# A nanobody against the strands of a TOBE domain

An exposed β-sheet poses a mixed chemical problem: its edges offer backbone hydrogen bonds, while its face sets hydrocarbon beside charged groups that are costly to strip of water. The site studied here, on a TOBE domain-containing protein from Eubacteriales, was built mostly from such strands. Every structure below, and every gain, loss or tie, was computed rather than measured.

Target sequence: MKLSARNKFIGKVTDVTRGAVNGIVKIELSNGQHITSSITLEAIDDLDITVGKEVTAIIKSTSVLIGRGQLTLSARNKLSGTIIDINRGAVNAIVKVELPSNVVISSSITLEAVDELDLTVGTEVTAVVKASEVLIMA

Starting nanobody: QVQLQESGGGLVQPGGSLRLSCAASGSIFGINLMGWYRQAPGKQRELVAAINSSGNTNYADSVKGRFTISRDNAKNTVYLQMNSLKPEDTAVYYCTAVKRGRNLRYWGQGTQVTVSS

Numbering runs sequentially along each chain, without an antibody scheme. Swaps always refer to the binder, and each variant was compared with the baseline, the best design up to that point.

Initially, the binder's CDR1 and CDR2 met target residues Ile84, Asp85 and Asn87. In CDR3, Asn103 hydrogen-bonded to target Asn7 and paired backbone to backbone with target Val104.

## Asn56→Leu + Leu104→Val

With Asn56→Leu + Leu104→Val, the binder was predicted to bind worse. In CDR2, Asn56 had only grazed the target, while CDR3's Leu104 had packed against target Val103. The variant could not be placed reliably, leaving the responsible swap unknown.

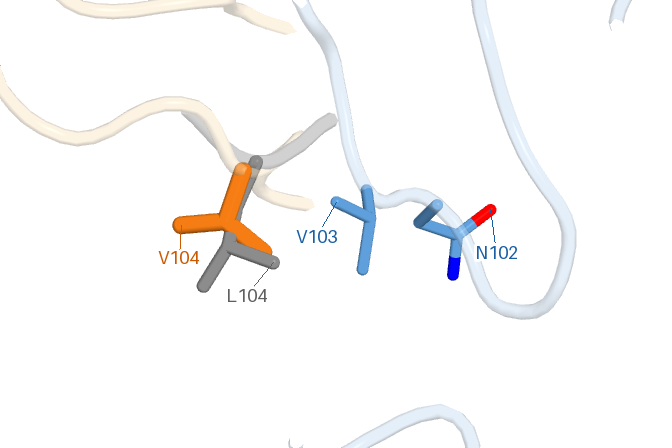
Leu104→Val near target Asn102 and Val103, with the old side chain gray, the new one orange and target residues blue. Throughout, dashed lines are the polar contacts of just the one model drawn; a bond that most other predictions lack is treated as absent in the text.

## Asn32→Asp + Asn58→Trp + Arg105→Leu

The Asn32→Asp + Asn58→Trp + Arg105→Leu change seemed to help predicted binding, and became the baseline. In CDR1, Asp32 turned a glancing contact with target Lys96 into a salt bridge, although it lay near the like-charged target Asp85. CDR2's Trp58 packed on target Val121, as asparagine had. In CDR3, Leu105 kept the backbone bond to target Asn102 but gave up arginine's packing on Ile84 and salt bridge to Glu98, which now hydrogen-bonded to the binder's framework Tyr37. No swap could be credited alone.

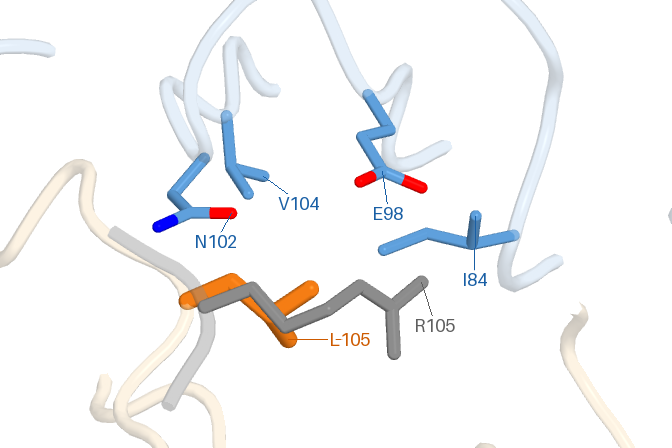
Arg105→Leu with target Ile84, Glu98, Asn102 and Val104.

## Asp32→Glu

For Asp32→Glu, computed binding was stronger than the baseline's, and the swap was kept. The longer side chain bridged to target Arg6 as well as Lys96 and no longer crowded Asp85, plausibly a better placement of its charge. Binder Leu47 also came to rest on target Ile84.

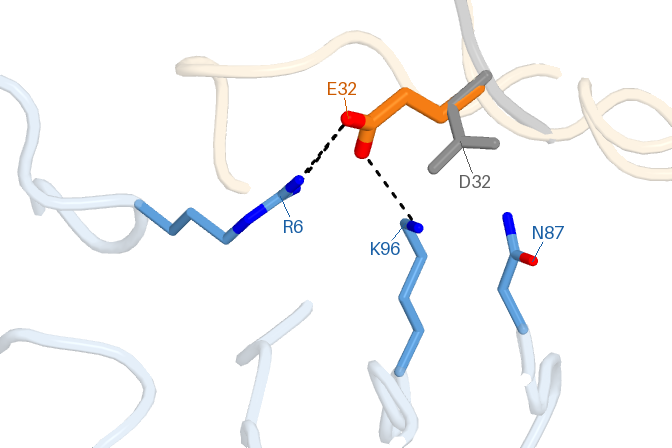
Asp32→Glu with target Arg6, Asn87 and Lys96.

## Glu32→Phe + Asn52→Ser + Val98→Thr

Given Glu32→Phe + Asn52→Ser + Val98→Thr, the binder was expected to bind far worse. No dependable pose emerged. The swaps removed the salt-bridging carboxylate, shortened CDR2's hydrogen-bond partner for target Asp85, and put a hydroxyl where CDR3 packed on target Lys96 and Val104. Any of these could have mattered.

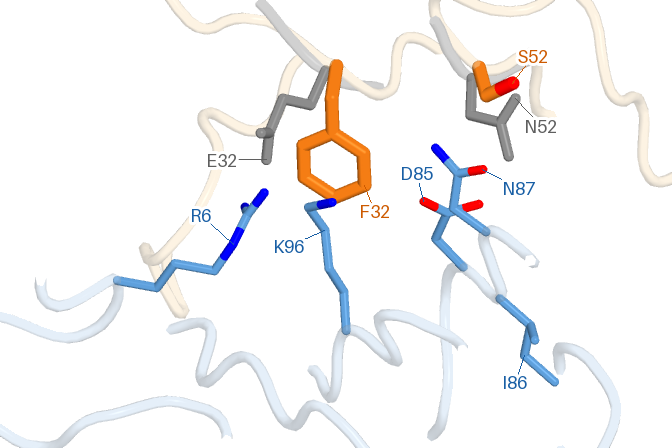
Glu32→Phe and Asn52→Ser laid onto the earlier pose, with target Arg6, Asp85, Asn87 and Lys96.

## Leu104→Gly

The Leu104→Gly change appeared to hurt predicted binding severely. The binder's position became uncertain. Glycine offers nothing to pack against target Val103, and its flexibility may also have loosened the segment whose neighbouring residues bonded to the target's backbone.

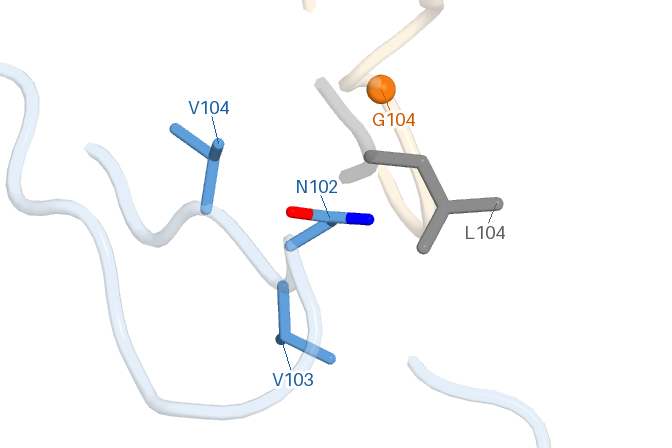
Leu104→Gly laid onto the earlier pose, with target Asn102, Val103 and Val104.

## Glu32→Pro + Leu33→Ile + Leu105→Asn

The Glu32→Pro + Leu33→Ile + Leu105→Asn variant had far weaker modelled binding than the baseline. Proline removed the charge facing target Arg6 and Lys96, isoleucine reshaped CDR1's contact with target Ile84 and Asp85, and asparagine replaced hydrocarbon beside target Asn102. Without a credible pose, these effects could not be separated.

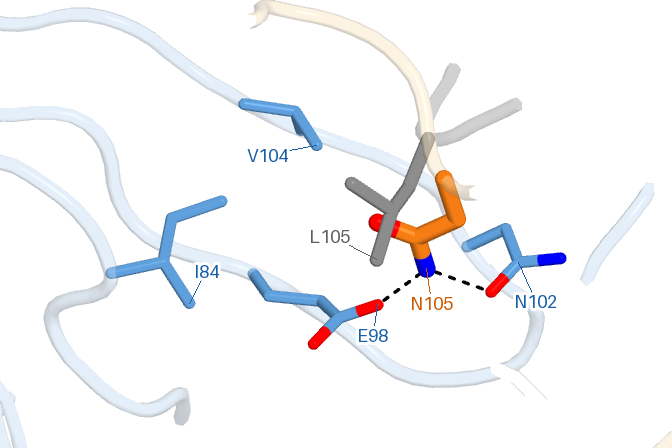
Leu105→Asn with target Ile84, Glu98, Asn102 and Val104.

## Lys99→Leu

When Lys99→Leu was made, predicted binding improved, giving a new baseline. Neither side chain at this CDR3 position touched the target steadily. Elsewhere, binder Ser53 gained a hydrogen bond to target Asn87, and binder Leu47 left target Ile84. The effect was probably indirect, perhaps through loop shape or reduced positive charge.

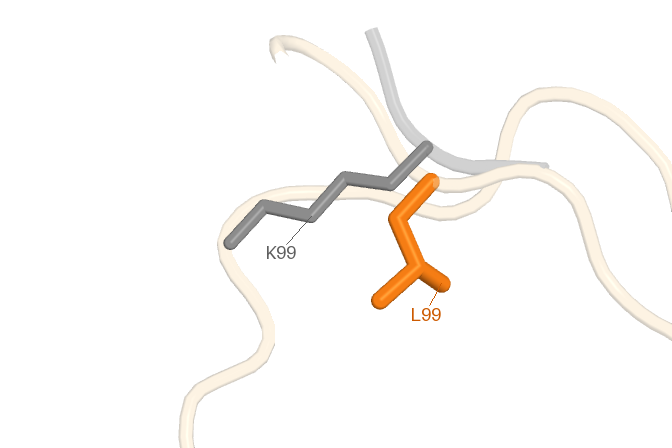
Lys99→Leu, with no target residue close enough to be drawn.

## Val98→Gln + Leu105→Gln

The Val98→Gln + Leu105→Gln change seemed to do great harm to computed binding. Yet Gln98 added a hydrogen bond to target Lys96, on which valine had only packed, and Gln105 traded packing on target Asn102 for a hydrogen bond to Glu98. The new bonds may not have repaid the cost of dehydrating the amides. Binder Arg100 also approached the like-charged target Arg6.

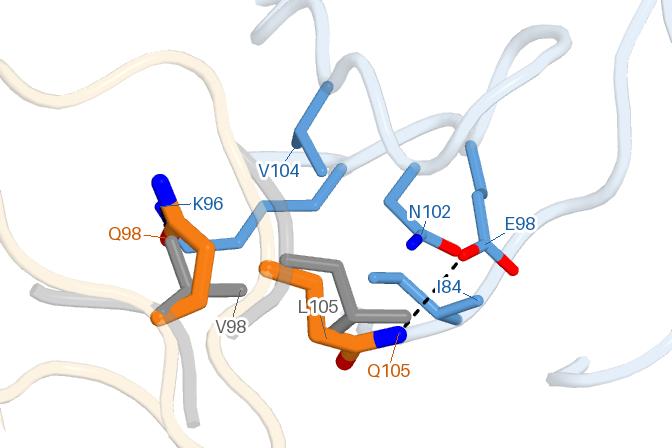
Val98→Gln and Leu105→Gln with target Ile84, Lys96, Glu98, Asn102 and Val104.

## Leu33→Phe + Trp58→Tyr + Leu104→Phe

For Leu33→Phe + Trp58→Tyr + Leu104→Phe, predicted binding was on par with the baseline, which stayed in place. Phe33 still packed on target Ile84 and Asp85, and Tyr58 on Val121, while Phe104 shifted from target Val103 to Asn102. These positions apparently tolerated other large side chains, at least in combination.

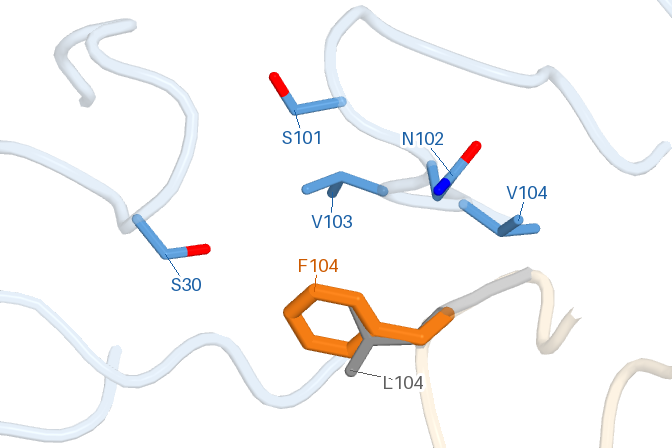
Leu104→Phe with target Ser101, Asn102, Val103 and Val104.

## Leu33→Met + Asn52→Tyr + Leu104→Val

With Leu33→Met + Asn52→Tyr + Leu104→Val, the binder was expected to bind much worse. It found no well-defined placement. Tyrosine replaced the small amide bonded to target Asp85, methionine altered the side chain that had covered target Ile84, and valine shortened the reach toward target Val103. Their separate costs remained unresolved.

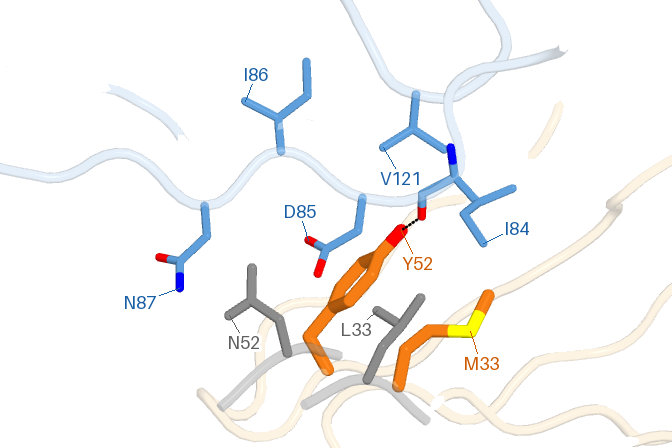
Asn52→Tyr and Leu33→Met with target Ile84, Asp85, Ile86 and Asn87.

## Ser54→Ala + Leu105→Val

The Ser54→Ala + Leu105→Val change appeared to hurt predicted binding. Lacking a hydroxyl, Ala54 in CDR2 lost the hydrogen bond to target Asn87 and merely brushed it. Val105 kept its backbone bond and packed on target Glu98, Asn102 and Val104. The missing hydroxyl was a plausible cause, but was not tested alone.

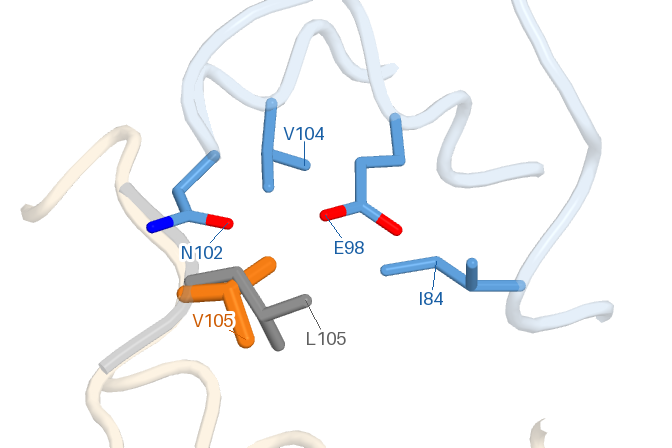
Leu105→Val with target Ile84, Glu98, Asn102 and Val104.

## Glu32→Asp + Asn56→Ser

The Glu32→Asp + Asn56→Ser variant had stronger computed binding than the baseline and replaced it. By this stage Glu32 bridged only to target Lys96, and aspartate preserved that pairing. Ser56 withdrew from asparagine's faint contact with target Ile86, Asn87 and Arg88. The contacts did not explain the gain, though the preferred acid at position 32 may depend on its surroundings.

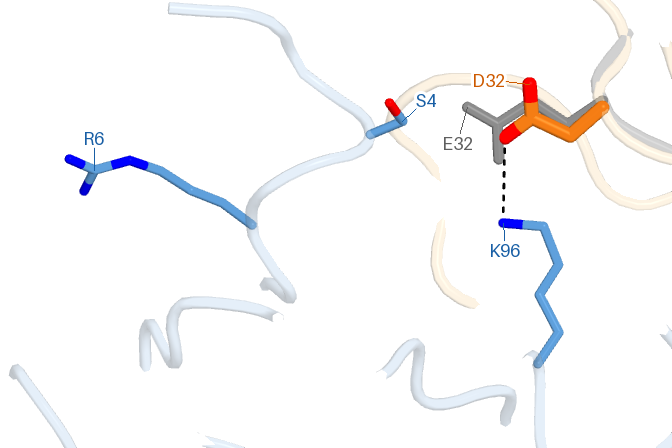
Glu32→Asp with target Ser4, Arg6 and Lys96.

## Phe29→Ile + Val98→Gln

Once Phe29→Ile + Val98→Gln was made, predicted binding fell sharply. CDR1 position 29 had no lasting target contact either way. Gln98 retained packing on target Lys96 and Val104 and hydrogen-bonded to the lysine. Binder Asn103 gained a bond to the backbone of target Arg6, while binder Leu105 lost its packing on target Asn102. Glutamine at 98 had now accompanied two large losses, suggesting a poor fit without proving it.

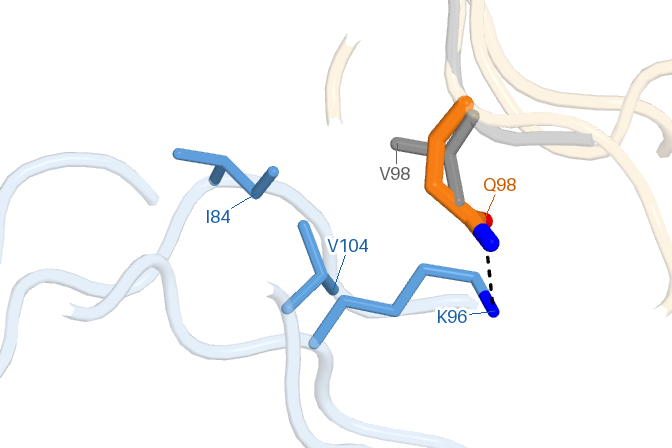
Val98→Gln with target Ile84, Lys96 and Val104.

## Asn52→Tyr

The Asn52→Tyr change alone seemed to damage modelled binding badly. Asparagine had hydrogen-bonded to target Asp85 and the backbone of Ile86 while packing on Asn87. With tyrosine, no reliable complex formed in the prediction; its ring probably could not reproduce that close polar fit.

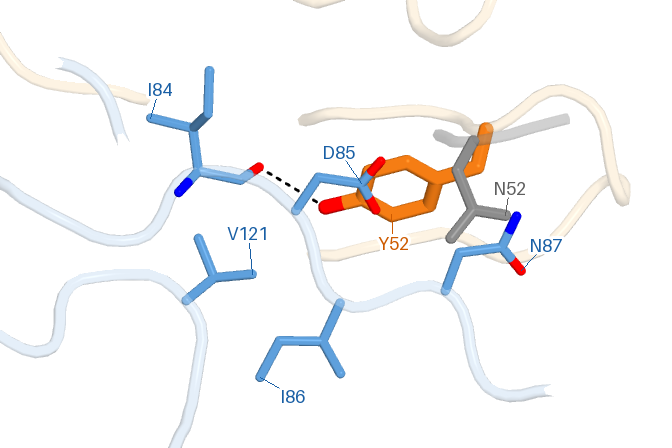
Asn52→Tyr with target Ile84, Asp85, Ile86 and Asn87.

## Val98→Trp

For Val98→Trp, computed binding was far below the baseline's. The pose was unresolved, but the indole was presumably too bulky for the space valine filled against target Lys96 and Val104. Hydrophobicity alone did not appear sufficient.

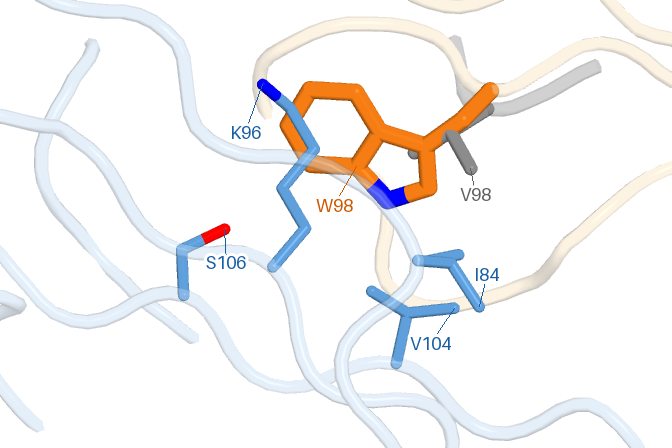
Val98→Trp with target Ile84, Lys96, Val104 and Ser106.

## Asn52→Val + Gly101→Pro

With Asn52→Val + Gly101→Pro, the binder was predicted to bind far worse. Its placement was again uncertain. Valine's side chain could not supply the hydrogen bonds to target Asp85 and Ile86. Gly101 had made no steady contact, but proline may have distorted CDR3.

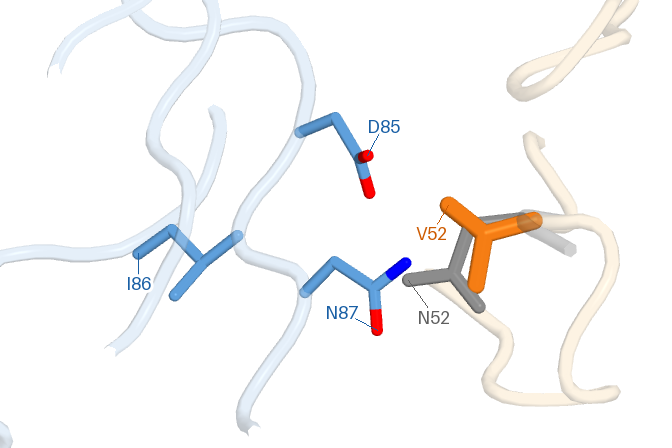
Asn52→Val laid onto the earlier pose, with target Asp85, Ile86 and Asn87.

## The resulting design

The best design carried Asn32→Asp + Asn56→Ser + Asn58→Trp + Lys99→Leu + Arg105→Leu. It was predicted to bind far better than the starting nanobody, with a confidently modelled interface.

Final nanobody: QVQLQESGGGLVQPGGSLRLSCAASGSIFGIDLMGWYRQAPGKQRELVAAINSSGSTWYADSVKGRFTISRDNAKNTVYLQMNSLKPEDTAVYYCTAVLRGRNLLYWGQGTQVTVSS

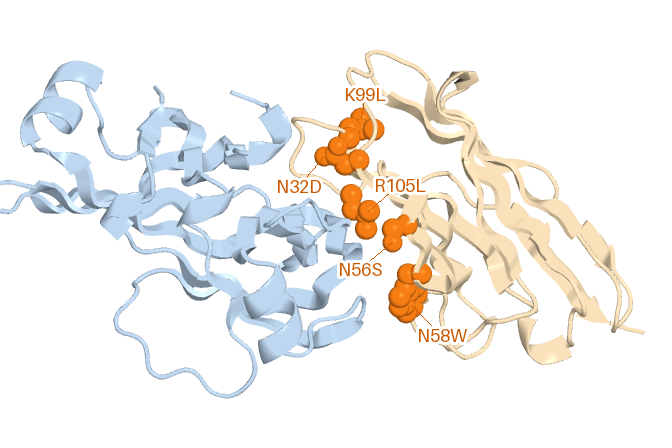
The final complex, with the target pale blue, the binder pale orange and side chains that differ from the start as orange spheres.

## What the target asked of a binder

The predictions favored an acid at binder position 32 facing target Lys96, and small polar groups in CDR2: Asn52 for target Asp85 and Ile86, and Ser53 and Ser54 for target Asn87. They suited large hydrophobic side chains at 33, over target Ile84, and aromatic ones at 58, over target Val121.

In CDR3, they favored compact Val98, leucine over lysine at 99, and a substantial side chain at 104, leucine or possibly phenylalanine. Binder Asn103 and Leu105 held the backbone pairing with target Val104 and Asn102, supported by framework Tyr37 and Trp107, although Asn103 and those framework residues were never varied.

The clearest things to avoid were tyrosine at 52, tryptophan at 98 and glycine at 104, each costly alone. Every other replacement at 52 or 98 also accompanied a large predicted loss, even when it added a hydrogen bond.